# A nanobody against a Peptoniphilaceae anti-sigma factor

A leucine on one helix of the target, an anti-sigma factor from Peptoniphilaceae, marked the binding site, cradled by valine, tryptophan and tyrosine side chains of the starting nanobody. All structures and binding effects described here were computed, not measured.

Target sequence: MEKISLKIPANAKYFSSVRLFLSGILTGMNFDIEKIEDLKMALSECLNVALKLECEEIIEIEFAISGNQIKIKIGNICEKETDFSEEISLPLKIVECLVDKCEMEDENLIITAEV

Starting nanobody, numbered sequentially along the chain: EVQLVESGGGVVQPGRSLRLSCAASGFTISDYIMHWVRQAPGKGLEWIGNIWPGGRLHYNPSLKSLVTISRDDSTNTLYLQMNSLRAEDTAIYYCARDADVEIDGRTVLEYSWGKGTLVTVSS

Here is the predicted structure of the unmutated complex.
């Protein structure tokens, strides 16, 4: 299992760079092009959620790569007492459509895709 | 002012096709990721699919064989073609502009939504 971590300022102007980095990782795996593009879309929506719910000025992204699987962990996502479920509901539903698993754990949004 | 106006809804019989339109104003539709989303009575939002500025399409896998998204840049209009409609396709259909950050360097943090158009599939 290989892990690669990125740390970016909590600013949307860096999101295209993160997508480009993901594209580079995925070229070395056996995903078809449609799945690659779907993962990039899912990552974009995860980053939108992280930006809306960040409690620090940093977004951390970790790619965990093992054989047939990539797991992407995006943080730090604070669960605030104010429930903005409608504002983050659509991004999360998009992600759920496009990846094999989407979960929230320990202030991180985690998405999993298998070849 | 950003506005999205859906049209083309109504009552339609099962098995028929329907094409919905979303007229956009206040921005250039081809510069943004644009979505179709629906909400059946008493249910949560269901994402249908989107189109990216370059024309790349993404669909909800459960709906992919039933719908087609397209865009007419000359009329600034987004379309949803739905085929073989079923009673479970009864819903309010919305178009939405994504919180997209890749176009012209602008950062948009919130989705912009239309008011929706009702489609009722009923015999």
């Amino acid at each position: 299992m290989e892990k690669i971590s990125l740390k970016i300022p909590a600013n949307a102007k860096y999101f295209s760079s993160v997508r480009l980095f993901l594209s580079g990782i995925l070229t070395g795996m056996n995903f078809d092009i449609e799945k690659i593009e779907d993962l990039k879309m899912a990552l974009s929506e995860c980053l939108n959620v992280a930006l809306k719910l960040e409690c620090e000025e940093i977004i951390e992204i970790e790619f965990a790569i093992s054989g047939n699987q990539i797991k992407i962990k995006i943080g730090n996502i604070c669960e605030k007492e104010t429930d903005f479920s409608e504002e983050i509901s659509l991004p999360l539903k998009i992600v759920e459509c496009l990846v094999d698993k989407c979960e929230m754990e320990d202030e991180n949004l985690i998405i999993t895709a298998e070849v | 002012e950003v506005q999205l106006v859906e049209s083309g809804g109504g009552v339609v019989q099962p098995g028929r096709s329907l094409r919905l339109s979303c007229a956009a104003s206040g921005f250039t539709i081809s510069d943004y990721i644009m979505h179709w989303v629906r909400q059946a009575p008493g249910k949560g939002l269901e994402w249908i699919g989107n189109i990216w500025p370059g024309g790349r399409l993404h669909y909800n896998p459960s709906l992919k064989s039933l719908v087609t998204i397209s865009r007419d840049d000359s009329t600034n209009t987004l379309y949803l073609q739905m085929n073989s409609l079923r009673a479970e396709d009864t819903a309010i259909y919305y178009c939405a502009r994504d919180a997209d950050v890749e176009i012209d360097g602008r950062t948009v943090l919130e989705y912009s939504w239309g008011k929706g158009t009702l489609v009722t599939v009923s015999s």

The nanobody's framework covered that leucine, target Leu90, and neighbouring Ile94, Cys97 and Leu98. Its CDR2 loop lay over target Glu37 and Met41, while CDR3 reached target Arg19, Glu45 and Leu51. Each design added mutations to the baseline, the best nanobody so far.

## Design 1

Mutating glutamate 102 to aspartate and threonine 107 to valine left predicted affinity about the same. The shorter Asp102 lost the salt bridge to target Arg19, and Leu109 lost its backbone hydrogen bond to target Lys52. Val107 settled against target Leu51, which may have compensated. The baseline stayed.

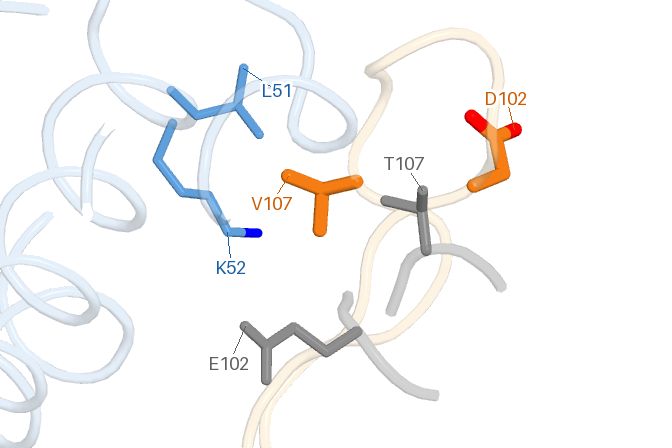
Threonine 107 to valine and glutamate 102 to aspartate near target Leu51 and Lys52, with old side chains gray, new ones orange and target residues blue. Throughout, dashed lines are the polar contacts of just the one model drawn; the discussion ignores those that don't recur across predictions.

## Design 2

With aspartate 98 to leucine and tyrosine 111 to tryptophan, the nanobody was predicted to bind far worse. Asp98 had sat near the like-charged target Glu45, while Tyr111 had hydrogen-bonded to that glutamate and rested on target Leu90 and Pro91. The variant could not be placed reliably, so a poor fit of the larger ring was only a possibility.

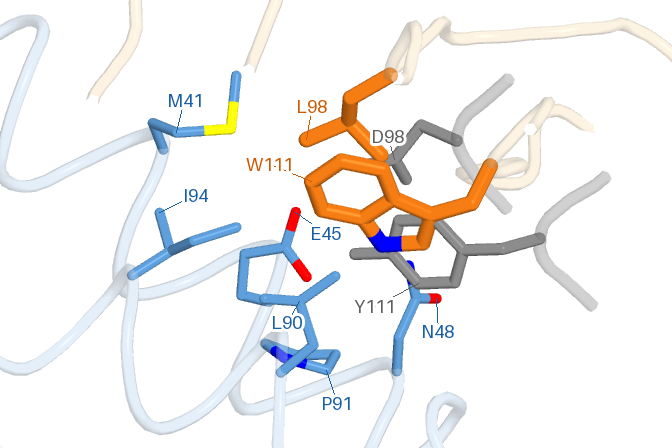
Tyrosine 111 to tryptophan and aspartate 98 to leucine, with target Glu45, Leu90 and Pro91.

## Design 3

Tyrosine 59 to aspartate and glutamate 102 to proline made little difference to expected affinity. Tyr59 had only grazed target Leu98, and Asp59 made no lasting contact. Pro102 gave up the salt bridge to target Arg19, again suggesting that this bridge was dispensable. Neither mutation was kept.

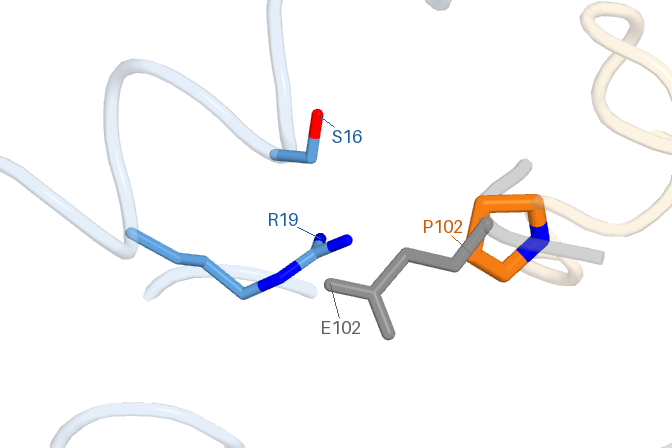
Glutamate 102 to proline beside target Ser16 and Arg19.

## Design 4

Isoleucine 103 to glutamate with leucine 109 to glutamine was expected to enhance affinity, and this design became the baseline. The contacts did not explain the gain. Position 103 had no stable partner before or after, Gln109 lost leucine's contacts with target Leu51 and Lys52, and Glu102 no longer paired with target Arg19.

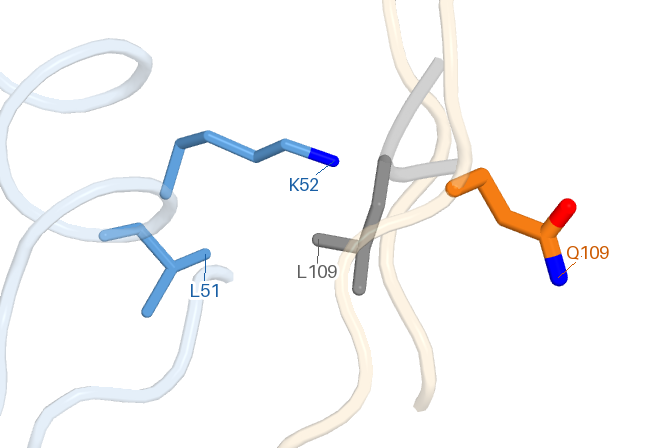
Leucine 109 to glutamine, with target Leu51 and Lys52.

## Design 5

Arginine 56 to histidine and tyrosine 111 to histidine were together expected to reduce affinity. His56 still touched target Glu37 but lacked arginine's salt bridge. His111 stayed on target Leu90 and Pro91, hydrogen-bonding to target Glu87 in place of Glu45. Either change could have been responsible.

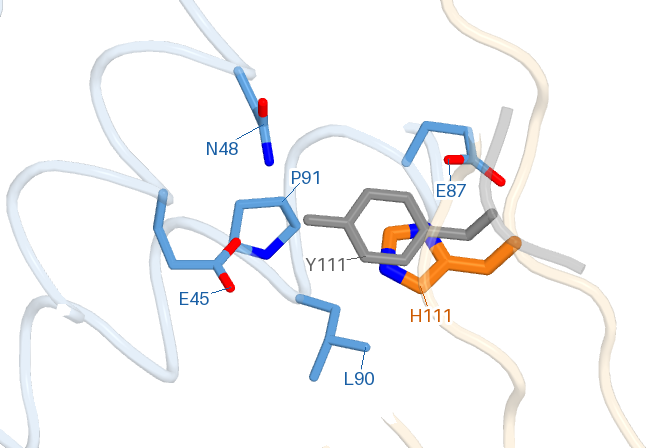
Tyrosine 111 to histidine among target Glu45, Glu87, Leu90 and Pro91.

## Design 6

The design carrying glutamate 110 to histidine and tyrosine 111 to histidine was predicted to bind worse. Position 110 traded a salt bridge with target Lys52 for a hydrogen bond to target Glu87, and His111 did not reach target Glu45. Removing the like-charge pairing of Glu110 with target Glu87 apparently could not make up the difference.

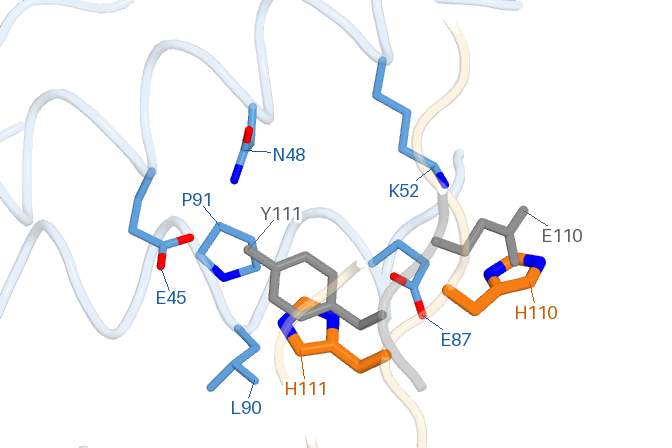
Glutamate 110 to histidine and tyrosine 111 to histidine, with target Glu45, Lys52 and Glu87.

## Design 7

Combining arginine 56 to tyrosine with tyrosine 111 to asparagine was expected to reduce affinity sharply. Tyr56 lay against target Glu37 without a salt bridge. Asn111 merely brushed target Leu90, losing tyrosine's hydrogen bonds and packing. A small polar amide was probably a poor cover for this hydrophobic patch.

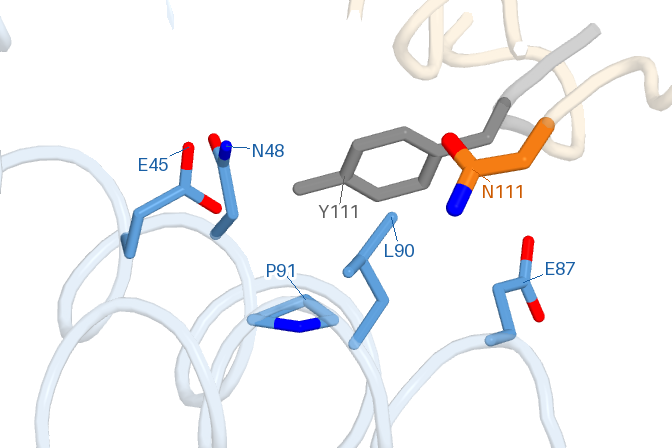
Tyrosine 111 to asparagine near target Glu87, Leu90 and Pro91.

## Design 8

Predicted binding worsened with arginine 56 to leucine and histidine 58 to aspartate. His58 had hydrogen-bonded to the backbone of target Glu37 and leaned on target Asp38 and Met41. Asp58 instead put a negative charge beside target Asp38, while Leu56 lost the salt bridge to target Glu37. Both charge changes seemed ill suited to this acidic stretch of helix.

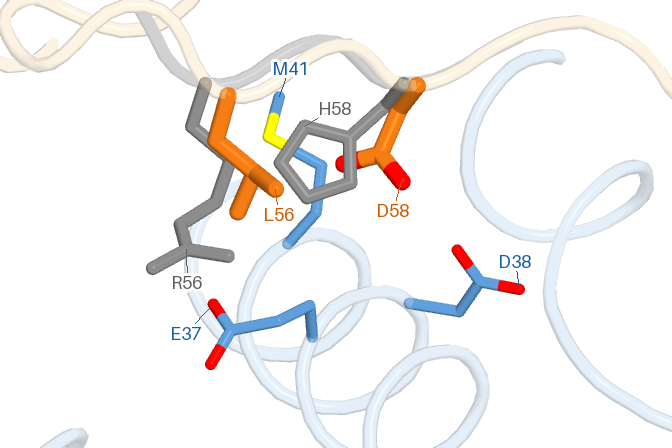
Histidine 58 to aspartate and arginine 56 to leucine, with target Glu37, Asp38 and Met41.

## Design 9

Histidine 58 to leucine plus tyrosine 111 to histidine was expected to reduce affinity. Leu58 kept contact with target Met41, and His111 with target Leu90 and Pro91, but both positions lost their hydrogen bonds. Packing alone appeared insufficient to replace the original side chains.

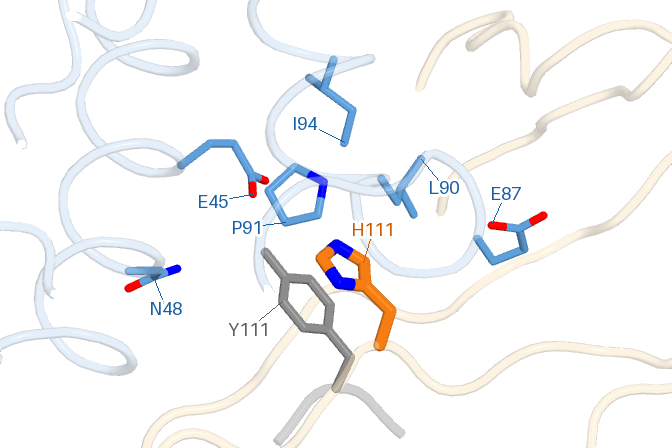
Tyrosine 111 to histidine, with target Glu45, Leu90, Pro91 and Ile94.

## Design 10

With arginine 56 to tyrosine and aspartate 104 to asparagine, the nanobody was predicted to bind far better and became the baseline. Tyr56 stayed against target Glu37 without the salt bridge, and position 104 still had no stable contact. Elsewhere, Arg106 gained a hydrogen bond to the backbone of target Ala10, packing against target Asn11 and a salt bridge with target Glu54. Glu110 let go of target Lys52, and Tyr111 lost its hydrogen bond to target Glu45. Removing a negative charge may have helped CDR3 resettle, though neither mutation was tested alone.

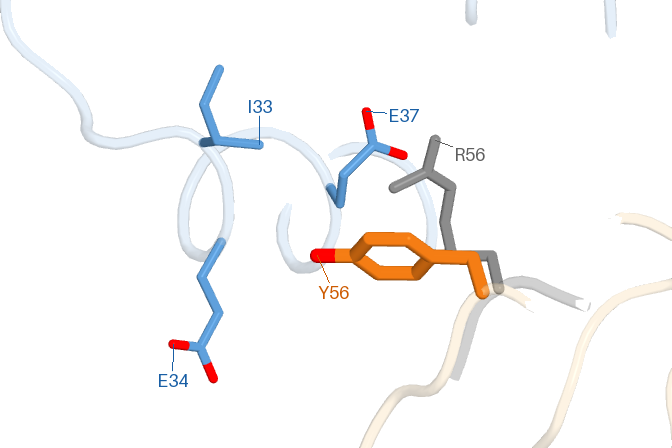
Arginine 56 to tyrosine beside target Ile33, Glu34 and Glu37.

## Design 11

Expected affinity held about level after aspartate 98 to leucine and valine 108 to leucine, and neither was kept. Leu98 removed the like charge near target Glu45, while Leu108 touched target Leu51 as valine had. Gln109, by now engaged with the target, exchanged side-chain hydrogen bonds for other contacts. The tolerance of Leu98 here suggested that Trp111 had been the problem in design 2.

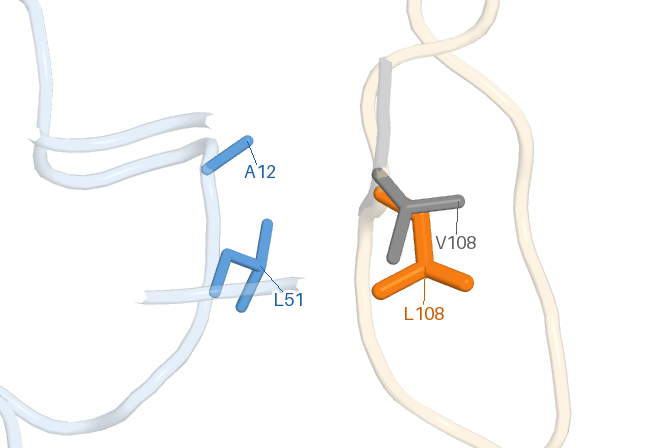
Valine 108 to leucine, with target Ala12 and Leu51.

## Design 12

Histidine 58 to aspartate together with tyrosine 111 to histidine was expected to reduce affinity greatly. No trustworthy complex emerged, so new contacts could not be read. Disturbing both the His58 contact around target Met41 and the Tyr111 contact on target Leu90 plausibly removed too much support at once.

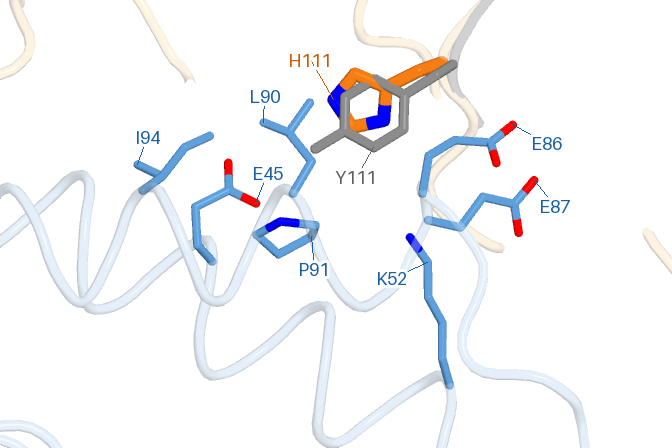
Tyrosine 111 to histidine, with target Glu87, Leu90 and Pro91.

## Design 13

After aspartate 100 to phenylalanine and tyrosine 111 to lysine, the nanobody was predicted to bind worse. Phe100 gained packing against target Ala12, but Lys111 held only target Leu90 and lost target Pro91. Trp47 also left target Leu90, and Gln109 lost hydrogen bonds to target Glu45 and Lys52. A flexible charged chain seemed a weak substitute for the ring.

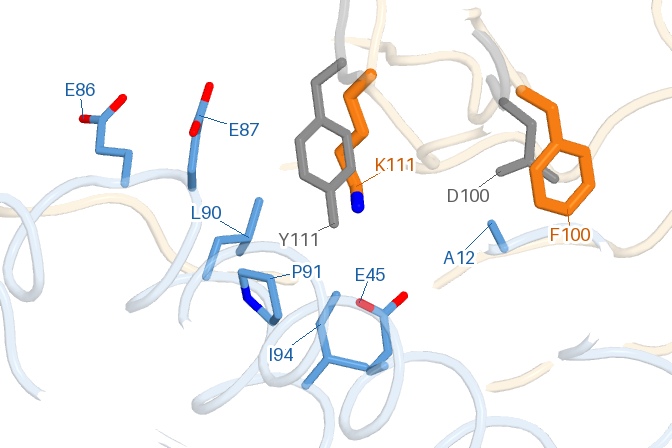
Tyrosine 111 to lysine and aspartate 100 to phenylalanine, with target Ala12, Leu90 and Pro91.

## Design 14

A large drop in predicted affinity followed tyrosine 56 to isoleucine and arginine 106 to glutamate. Ile56 scarcely reached target Glu37. Glu106 lost all of arginine's contacts, and neighbouring Thr107 lost its backbone bonds to target Asn11 and Ala12. Reversing the charge facing target Glu54 probably helped dislodge this part of CDR3.

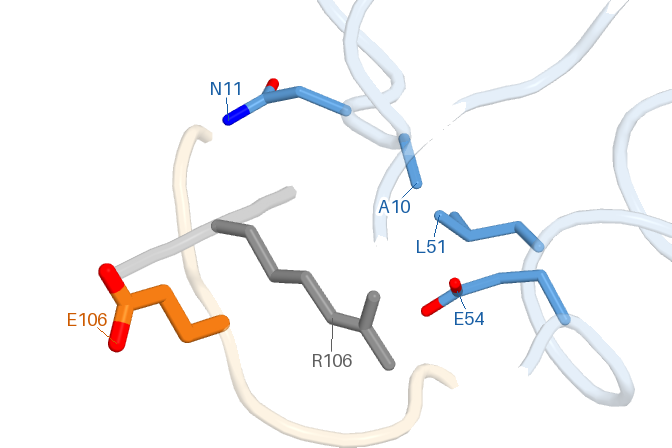
Arginine 106 to glutamate, with target Ala10, Asn11, Leu51 and Glu54.

## Design 15

Glycine 105 to valine and threonine 107 to glutamine were expected to reduce affinity. Val105 only skimmed the target, while Gln107 lost threonine's hydrogen bonds to target Asn11 and Ala12. Arg106 came away from target Ala10, Asn11 and Glu54 too. Glycine permits backbone turns that valine resists, so the loop may have changed shape, although glutamine could also have contributed.

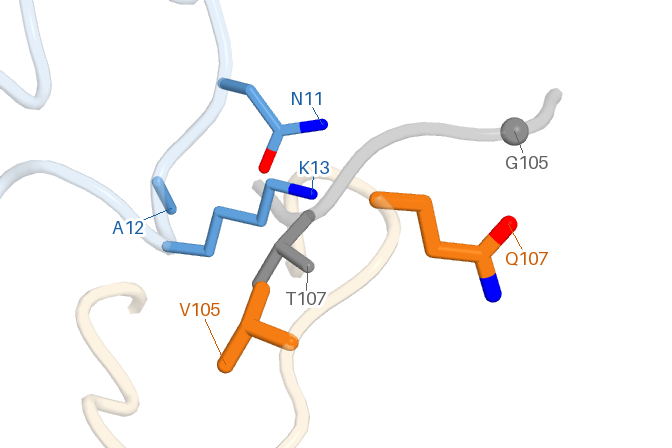
Threonine 107 to glutamine and glycine 105 to valine near target Asn11, Ala12 and Lys13.

## Design 16

The design with tryptophan 52 to leucine and threonine 107 to tryptophan was predicted to bind better, and both mutations entered the baseline. Leu52 gave up most of the old packing against target Arg19 and Met41. Trp107 preserved the backbone bonds to target Asn11 and Ala12 and extended its packing to target Lys13. Gln109 and Tyr111 gained backbone hydrogen bonds to target Lys52 and Glu87, respectively. A closer CDR3 fit may have outweighed the CDR2 loss.

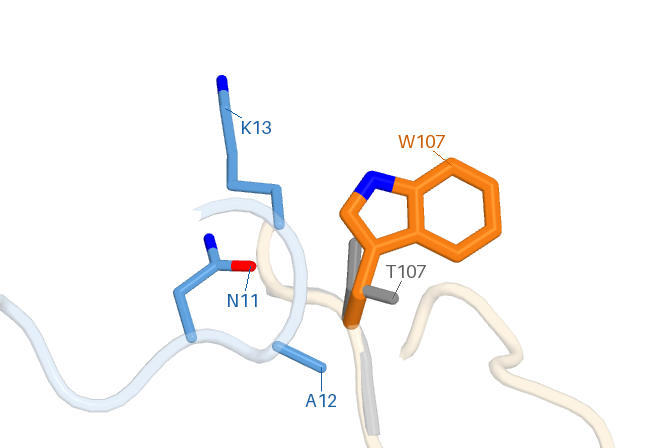
Threonine 107 to tryptophan beside target Asn11, Ala12 and Lys13.

## Design 17

Reverting tyrosine 56 to arginine and tryptophan 107 to threonine left predicted binding essentially unchanged, and the baseline stood. Arg56 regained its salt bridge with target Glu37, while Thr107 kept the backbone bonds but lost target Lys13. The effects may have cancelled, or neither aromatic side chain was essential to the earlier gains.

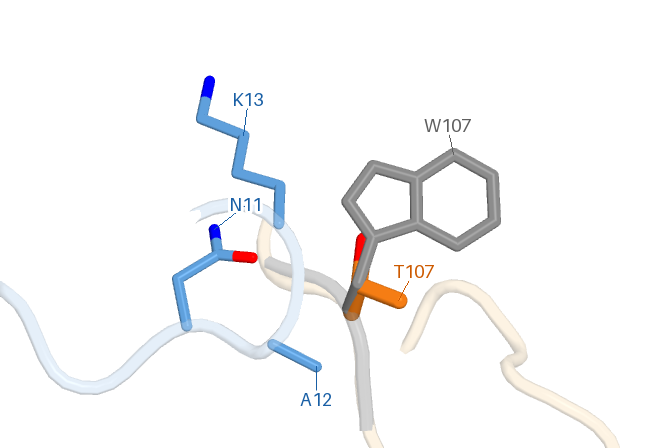
Tryptophan 107 to threonine, with target Asn11, Ala12 and Lys13.

## Design 18

Tyrosine 56 to phenylalanine with glycine 105 to aspartate was predicted to bind about as well as the baseline and was not adopted. Phe56 rested on target Glu37 as tyrosine had, suggesting that the hydroxyl mattered little. Asp105, like glycine, only grazed target Asn11, so glycine did not appear strictly necessary.

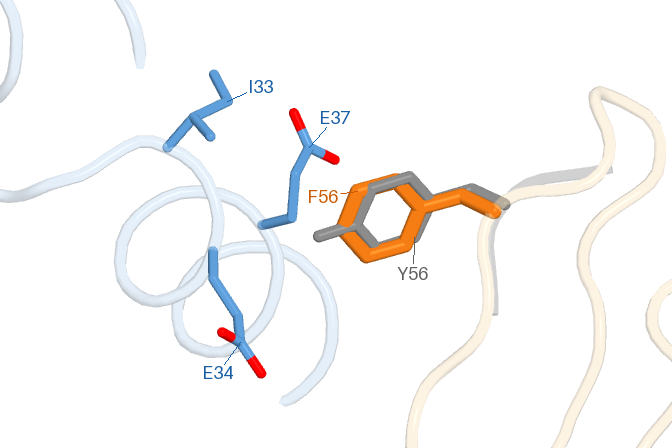
Tyrosine 56 to phenylalanine near target Ile33, Glu34 and Glu37.

## Design 19

Arginine 106 to asparagine and glutamine 109 to arginine were expected to reduce affinity markedly. Asn106 hydrogen-bonded to target Asn11 but lost the links to target Ala10 and Glu54. Arg109 formed a salt bridge with target Glu45 while giving up a side-chain hydrogen bond to target Lys52. As in design 14, losing Arg106 was a likely cause, though it was not isolated.

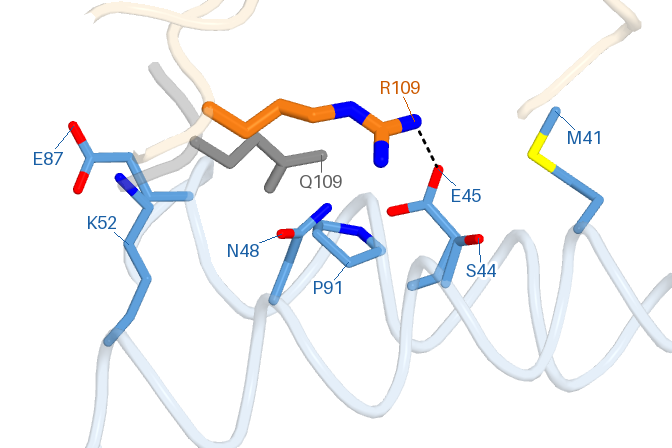
Glutamine 109 to arginine among target Glu45, Asn48 and Lys52.

## The final nanobody

Design 16 was the best overall and was predicted to bind far better than the start. It carried tryptophan 52 to leucine, arginine 56 to tyrosine, isoleucine 103 to glutamate, aspartate 104 to asparagine, threonine 107 to tryptophan and leucine 109 to glutamine.

Final sequence: EVQLVESGGGVVQPGRSLRLSCAASGFTISDYIMHWVRQAPGKGLEWIGNILPGGYLHYNPSLKSLVTISRDDSTNTLYLQMNSLRAEDTAIYYCARDADVEENGRWVQEYSWGKGTLVTVSS

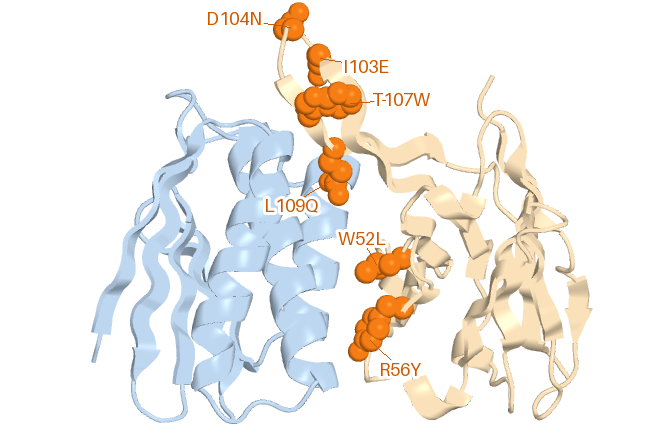
The final complex, with the target pale blue, the nanobody pale orange and side chains that differ from the start as orange spheres.

## What the predictions favored

Mutations came in pairs, so preferences at single positions were inferred. The favored designs covered the hydrophobic patch around target Leu90 with Tyr111 and the unvaried framework residues Val37, Trp47 and Trp113. In CDR2, they kept His58, which combined packing against target Met41 with a hydrogen bond to the target backbone. Position 56 accepted tyrosine, phenylalanine or arginine against target Glu37.

In CDR3, the predictions favored the long, positive Arg106 facing target Glu54, and threonine or tryptophan at 107 with its backbone bonded to target Asn11 and Ala12. Valine or leucine at 108 suited target Leu51, and the polar Gln109 linked target Glu45 and Lys52.

The predictions disfavored designs that put aspartate or leucine at 58, removed Arg106, paired Val105 with Gln107, or replaced Tyr111 with tryptophan, histidine, asparagine or lysine.